# Substitutions in a minibinder against ribosomal protein bL21

A phenylalanine near the N-terminus of large ribosomal subunit protein bL21 offers an aromatic ring at a site built mostly from strands, where hydrophobic side chains mix with polar and charged ones. Our helical, 92-residue minibinder meets this site mainly through helix 2.

Target sequence: MFAVIKTGGKQYRVKENDVIFIELLEGKSGEPVFFNEVLMAGKGDDVETGKPDLKKVVEGTIVSQEKGPKLVIQKFRRRKNSKTRTGHRQLITKVRITAIKDA

Starting binder: HHVRNEMRALLRRARARVFDLVEALKGPAIKGLDLADFFIEALDIINDTREAVEDAESDEEMREIAREGLEEAREYSEEFREEALAKKRAAQ

The predicted pose of the binder on its target:
Amino acid sequence: MFAVIKTGGKQYRVKENDVIFIELLEGKSGEPVFFNEVLMAGKGDDVETGKPDLKKVVEGTIVSQEKGPKLVIQKFRRRKNSKTRTGHRQLITKVRITAIKDA
Amino acid sequence: HHVRNEMRALLRRARARVFDLVEALKGPAIKGLDLADFFIEALDIINDTREAVEDAESDEEMREIAREGLEEAREYSEEFREEALAKKRAAQ
Repeated sequence: MFAVIKTGGKQYRVKENDVIFIELLEGKSGEPVFFNEVLMAGKGDDVETGKPDLKKVVEGTIVSQEKGPKLVIQKFRRRKNSKTRTGHRQLITKVRITAIKDA
Repeated sequence: HHVRNEMRALLRRARARVFDLVEALKGPAIKGLDLADFFIEALDIINDTREAVEDAESDEEMREIAREGLEEAREYSEEFREEALAKKRAAQ
């Protein structure tokens, strides 16, 4: 069983026991987090999409708060002059997915 | 800002078409994980385009950014649609 969640303006495919790196969330290592914006859920061939969200919640545990990769690569195909993306690292949250449940 | 609002509206419709395409293509011949991967990438194209529209400094720049992003999302969606339909035919 997998889900697609939206957090921090981005979408992530997750299943139980996955580790993901997402936009920074407040919290300490070991604290639970809950993702209520679930756009898709599926098992094998069976897929369900929300309009906009499914009645599901994805639970996780914060593993750590880390520095992410530099942002330089993401915008070169559109603007070669964006200096705000050169040499900066975004803070990110490492999360382990613990459950996908009906809400 | 009239142009930004127009581009926002076009991008919202493009997002809705991604949801509609997944609904149209789901079924036993298409793996749910492949639908999820398509869904995520198509939405990333649209989201990146929206962010660039919000950062644009002129109406001409906004229109060009939106045109390019919408075309990219449409082309990616068509490529996936063609692959999915071929898989459905092969499964028959």

Nothing here is measured in a laboratory: both the structures and the effects of the substitutions are computed predictions. Each candidate is compared with the parent sequence, the best design so far, and its substitutions are kept only where stated.

## G32N/D44T

Both positions lie in helix 2. Binder G32 makes a backbone-to-backbone hydrogen bond with target G44, while binder D44 grazes target Q11. Should the binder carry G32N/D44T, its predicted affinity holds about steady.

N32 rests against target F2 and V47 and hydrogen-bonds to the target backbone at G44 and D46, but binder L35 loses its packing with V47. New contacts need not add up to a gain.

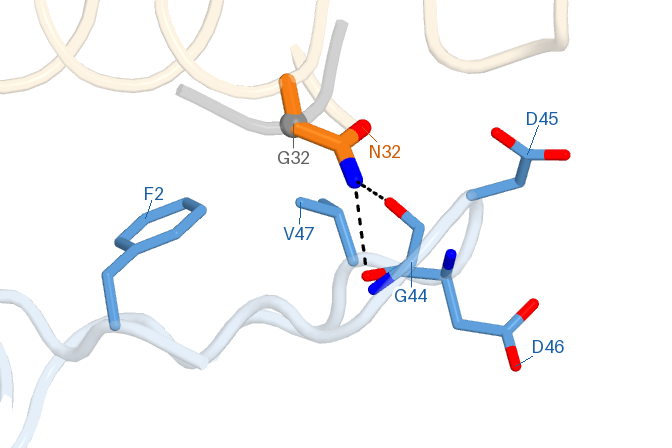
G32N, with the old residue in gray, the new in orange, and target F2, G44, D45, D46 and V47 in blue. Throughout, dashed lines are the polar contacts of just the one model drawn; the discussion ignores those that don't recur across predictions.

## L43I/E51R

In helix 2, binder L43 packs against target Q11, and binder E51 has no stable partner. The L43I/E51R variant's predicted affinity decreases.

I43 only brushes Q11, and R51 hardly reaches target G9. Isoleucine branches closer to the backbone than leucine, so it may fit this spot less well despite being similarly hydrophobic.

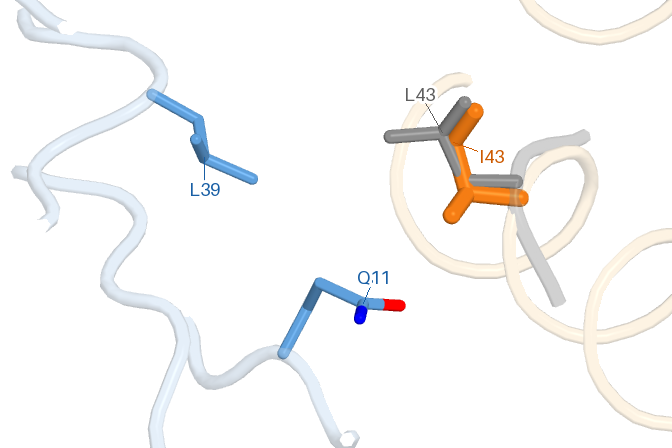
L43I beside target Q11 and L39.

## I30N/A52Q

Binder I30, in a loop, skims target D45, while A52 in helix 2 makes no lasting contact. Carrying I30N/A52Q, the binder is predicted to underperform the parent sequence.

N30 holds no contact, and Q52 grazes target N81. The binder shifts, gaining contacts with target P52 and R13, but its L33 comes off target F2 and R13. That lost packing may outweigh the gains.

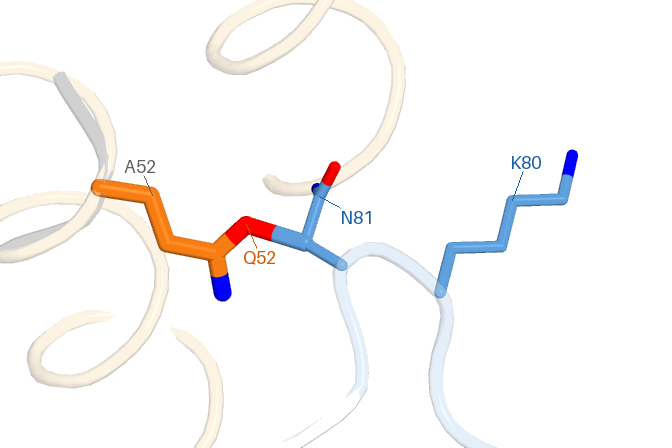
A52Q near target K80 and N81, with the old binder laid onto the new pose.

## I40V/A52L

Binder I40, midway along helix 2, lies against target V4, Q11 and R13, whereas binder A52 is unengaged. If I40V/A52L is made, the binder is expected to bind about equally well.

V40 keeps target V4 and Q11 but loses R13, L52 skims target S82 through T84, and binder L33 picks up target K15. A smaller hydrophobic side chain appears sufficient at position 40.

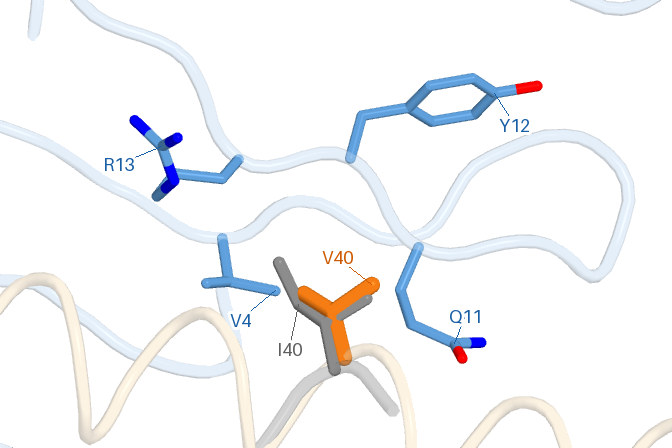
I40V among target V4, Q11, Y12 and R13.

## I40T/E68Y

This candidate changes the same I40 along with E68, a helix 3 residue without a regular target contact. The modelled complex bearing I40T/E68Y is likely looser than with the parent sequence.

The pose moves, T40 retains only target Q11, and Y68 brushes target R79 through N81. Threonine resembles valine in shape, so its hydroxyl may be a poor match for hydrophobic target V4.

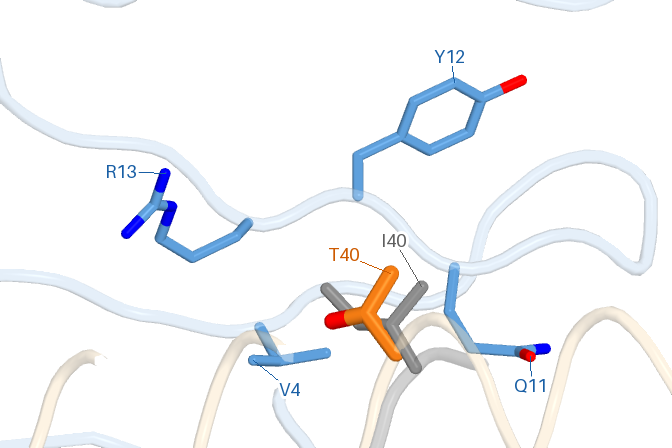
I40T among target V4, Q11, Y12 and R13.

## G32P/N47S

Binder G32 bonds to the backbone of target G44. Farther along helix 2, N47 hydrogen-bonds to target Q11 and the backbone of target G9. Should the binder carry G32P/N47S, its predicted affinity rises sharply. This becomes the parent sequence.

P32 nestles against target F2, D45 and V47, while S47 keeps the G9 bond. In the shifted pose, binder F19 gains target L39 and P52, and binder D48 forms a salt bridge with target K10, although binder V22 leaves target M40. Proline may steady the start of the helix while supplying a nonpolar ring, but the two substitutions cannot be judged separately.

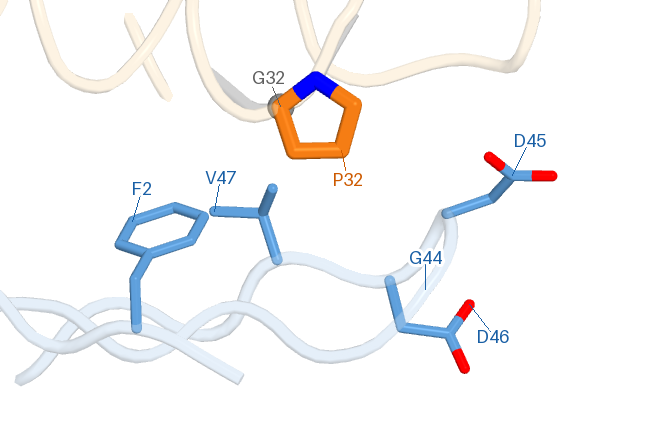
G32P near target F2, G44, D45 and V47, with the old binder laid onto the new pose.

## F19W/A52Y

Binder F19, in helix 1, covers target L39, G50 and P52, while binder A52 still lacks a partner. The F19W/A52Y variant's computed affinity drops steeply.

W19 trades target P52 for T49 and K51, and Y52 meets target F76. The binder moves, and its K26 switches its hydrogen bond from target V47 to T49. The added bulk may force a less favorable seating.

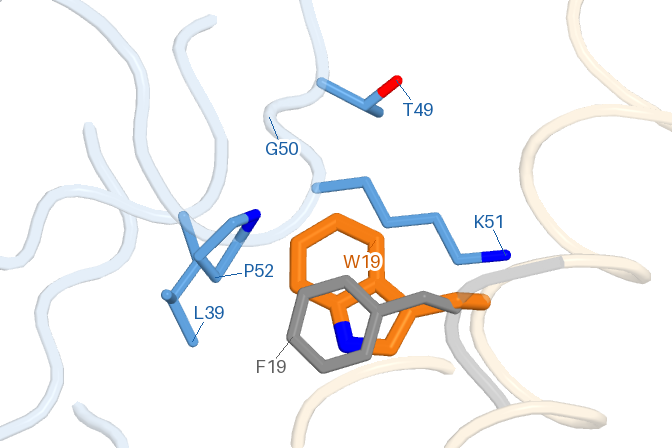
F19W against target L39, T49, G50, K51 and P52.

## L33I/D37I

In helix 2, L33 contacts target F2 and R13, and binder D37 forms a salt bridge with that arginine. With L33I/D37I, the binder roughly matches the parent sequence in predicted binding.

I33 keeps only R13, and I37 has no steady contact. The salt bridge seems dispensable, perhaps because water competes well for such charges.

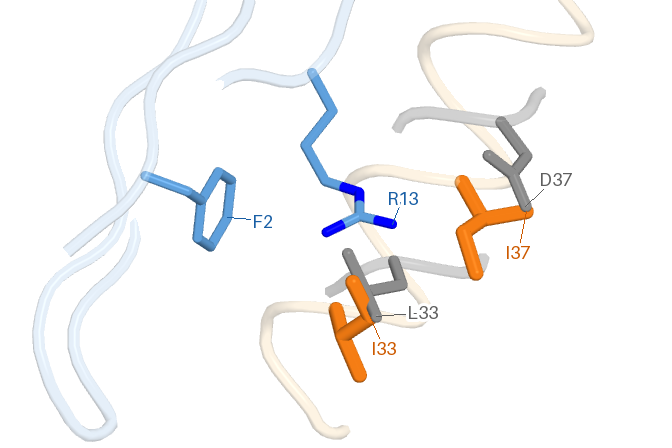
L33I/D37I beside target F2 and R13.

## L43E/E83F

Binder L43 leans on target Q11, while E83 in helix 3 has no consistent contact. If L43E/E83F is made, the binder is predicted to bind far worse.

The complex cannot be modelled reliably, so there are no new contacts to read. Placing a charge where leucine packed is a plausible cause, consistent with L43I/E51R in suggesting a demanding position.

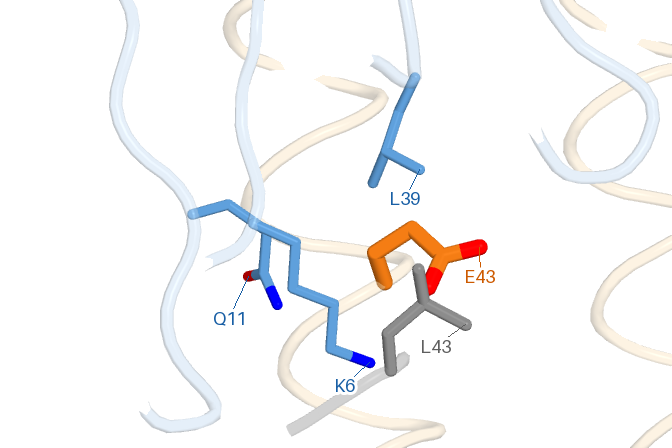
L43E with target K6, Q11 and L39.

## I40V/D44N

Binder I40 sits against target V4, Q11 and R13. One turn away, binder D44 makes backbone-mediated hydrogen bonds with Q11. The modelled complex bearing I40V/D44N is likely tighter, and this candidate becomes the parent sequence.

V40 reaches all three partners, and N44 both packs against Q11 and bonds to its backbone. As the pose adjusts, binder K26, A36 and S47 gain contacts with target T49, R13 and Q11, respectively, while binder L35 loosens from target V47. Since I40V/A52L changes little, the neutral amide at 44 is the likelier contributor.

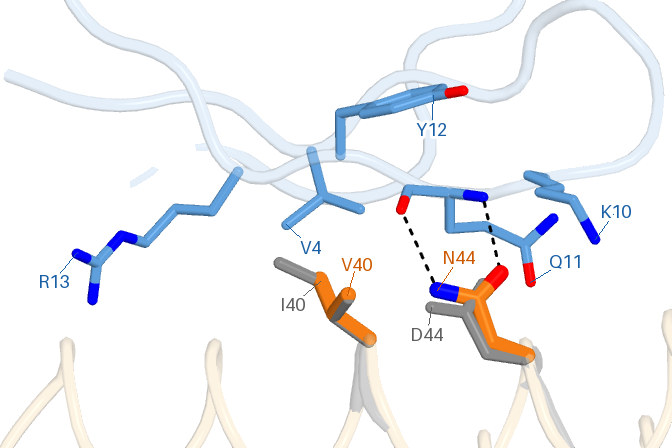
I40V/D44N near target V4, K10, Q11 and R13, with the old binder laid onto the new pose.

## L33E/A36F

Binder L33 and A36, a turn apart in helix 2, both touch target F2 and R13. Should the binder carry L33E/A36F, its expected affinity falls a long way.

E33 only grazes R13, whereas F36 spreads across target F2 through V4, R13, M40 through G42, and V47. The binder shifts, with its P32 leaving target F2 and its V40 leaving target Q11. The large ring may wedge the helix out of place.

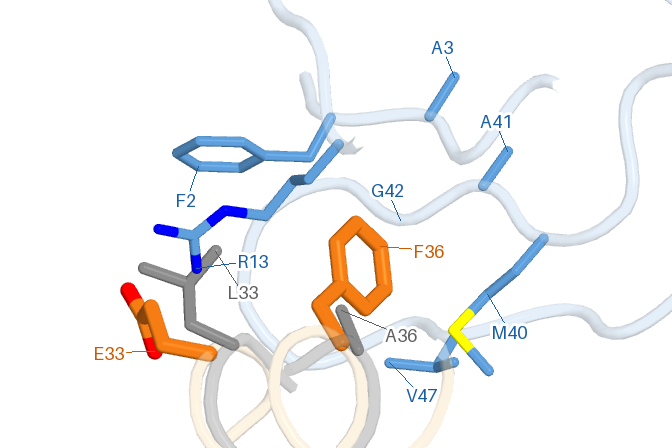
L33E/A36F among target F2, A3, R13, M40 and V47.

## L35V/N44Y

L35 in helix 2 lightly touches target M40 and V47, while binder N44 holds target Q11. The L35V/N44Y variant's predicted affinity decreases greatly.

V35 keeps the same light contacts, but Y44 merely brushes target Q11 and K75. The pose changes, breaking the bonds from binder S47 to target Q11 and binder K26 to target T49. Tyrosine probably cannot reproduce the compact fit of asparagine.

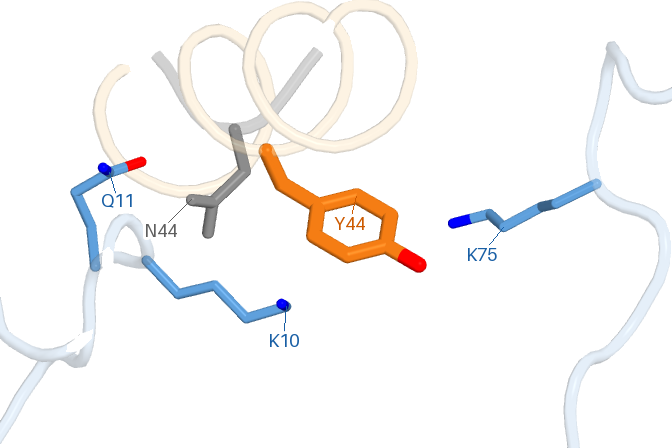
N44Y near target K10, Q11 and K75.

## P32L/A36Y

Binder P32 rests on target F2, D45 and V47, and binder A36 on target F2 and R13. Carrying P32L/A36Y, the binder falls short of the parent sequence in computed binding.

L32 retains only V47. Y36 packs broadly and bonds to the target backbone at F2 and G42, while binder K26 loses target T49. Bulk at 36 is again suspect, though losing proline could also matter.

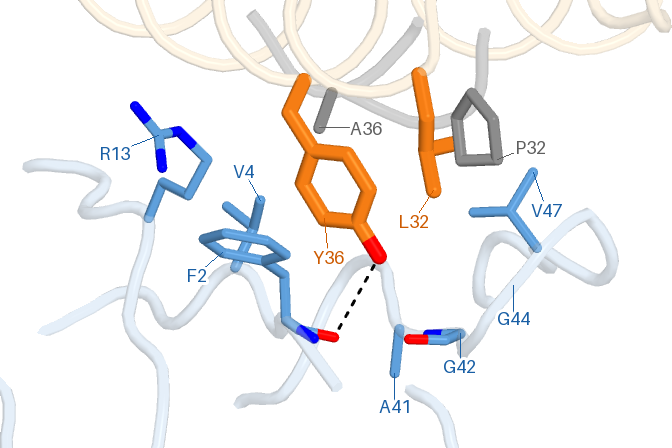
P32L/A36Y among target F2, V4, R13, G42 and V47.

## R15M/L35P

Binder R15, in helix 1, sits near the like charge of target K6, and binder L35 skims target M40 and V47. If R15M/L35P is made, the binder is expected to bind worse.

M15 has no stable contact, and P35 grazes M40. The shifted binder gains salt bridges to target D45 and R13, but its P32 loses target F2 and D45. A second proline, deeper in helix 2, may distort it enough to outweigh any relief from repulsion.

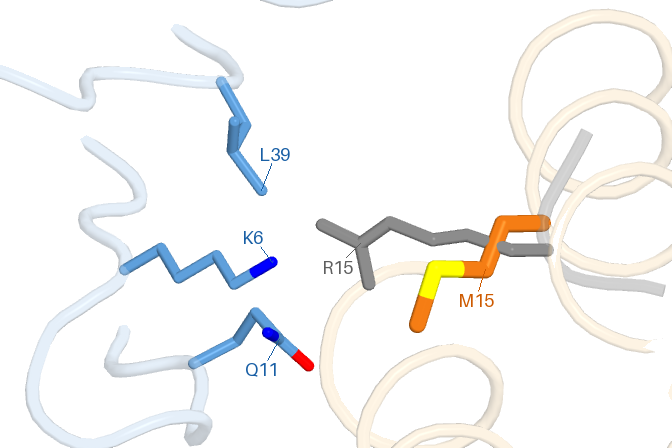
R15M near target K6, Q11 and L39.

## F19R/I65R

Binder F19 lies over target L39, G50 and P52, while I65 in helix 3 is unengaged. The modelled complex bearing F19R/I65R is likely about as tight as with the parent sequence.

R19 only skims target T49 through K51, and R65 finds no partner. The aromatic packing at 19 apparently contributes less than its contacts suggest.

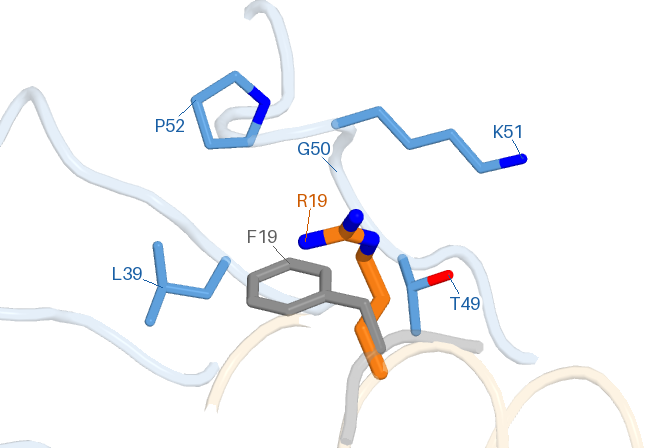
F19R beside target L39, T49, G50, K51 and P52.

## E23Y/L33W

E23 in helix 1 grazes target T49, and binder L33 contacts target F2 and R13. Should the binder carry E23Y/L33W, its predicted affinity falls.

Y23 still only brushes T49, while W33 adds target K15 and a backbone hydrogen bond to R13. Packing grows elsewhere too, but binder K26 loses its hydrogen bonds to target V47 and T49, which may be the greater cost.

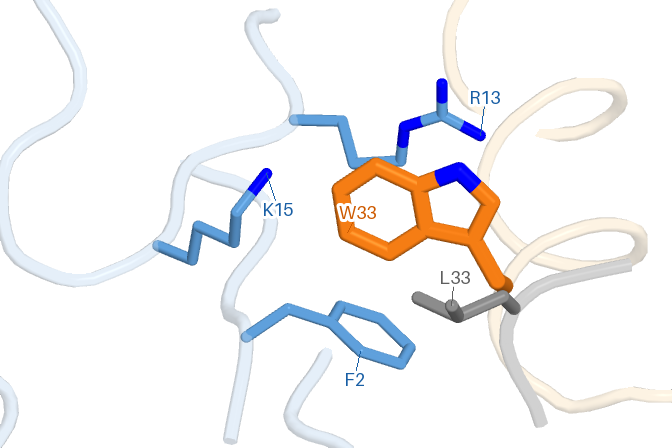
L33W against target F2, R13 and K15.

## N44D/A56L

Binder N44 packs against target Q11 and bonds to its backbone, while binder A56, in a loop, has no regular contact. The N44D/A56L variant's computed affinity decreases sharply.

D44 is left with a hydrogen bond from its own backbone to Q11, and L56 stays unengaged. Binder F19, K26 and V40 lose target G50, T49 and R13, respectively. This supports a preference for amide over carboxylate at 44, although an indirect effect of A56L remains possible.

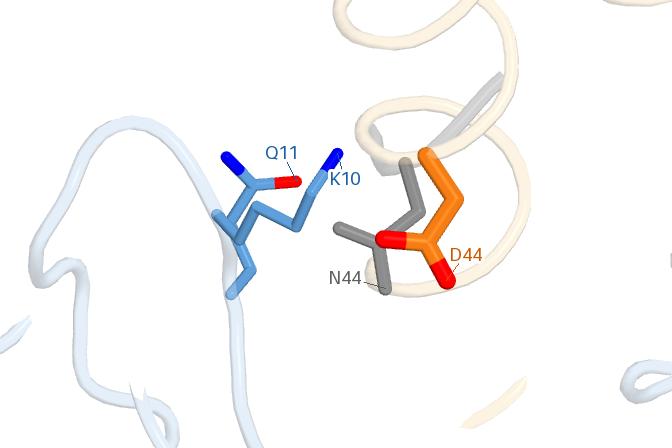
N44D beside target K10 and Q11.

## F19Y/L33E

Binder F19 contacts target L39, G50 and P52, and binder L33 contacts target F2 and R13. With F19Y/L33E, the binder is predicted to bind about as well as the parent sequence.

Y19 gives up L39 but bonds to the backbone of P52. E33 keeps both partners, though binder A36 loses R13. Tolerance of glutamate here points to A36F as the likelier problem in L33E/A36F.

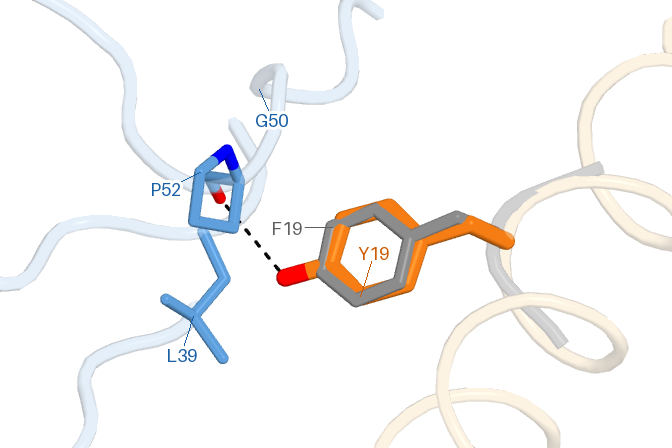
F19Y beside target L39, G50 and P52.

## What bL21 wants from a binder

The best design carries G32P/I40V/D44N/N47S. It has a confidently modelled interface and is predicted to bind far better than the starting binder.

Final sequence: HHVRNEMRALLRRARARVFDLVEALKGPAIKPLDLADFFVEALNIISDTREAVEDAESDEEMREIAREGLEEAREYSEEFREEALAKKRAAQ

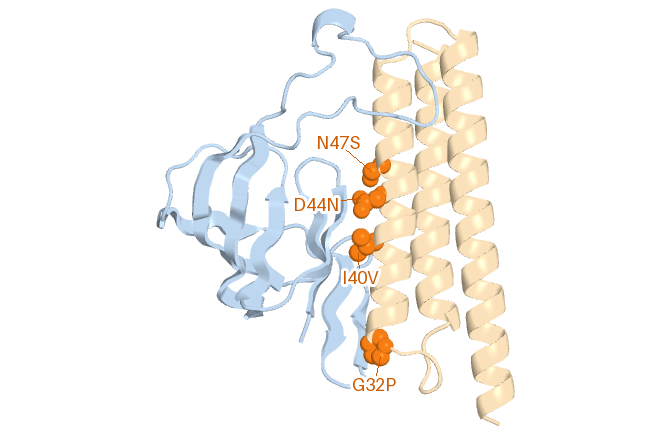
The final complex, with the target pale blue, the binder pale orange and side chains that differ from the start as orange spheres.

The predictions favor a closely seated helix 2, although paired substitutions make each positional preference an inference. At one end, they favor proline at 32 against target F2 and V47, with a small alanine at 36. In the middle, they favor hydrophobic valine or isoleucine at 40 and leucine at 43, while the unvaried binder F39 covers target V4, L39 and M40. Farther along, they favor compact, neutral hydrogen bonders: asparagine at 44 for target Q11, and serine at 47 for target G9 and Q11.

Binder K26, bonded to target V47 and T49, and binder D48, paired with target K10, flank this core. Binder positions 19, 33 and 37 are more forgiving, though candidates with tryptophan at 19 or 33 fare worse. The predictions disfavor aromatic rings at 36 or 44, negative charge at 43 or 44, threonine at 40 and proline at 35. Above all, they favor preserving the fit of the helix over adding contacts through bulk.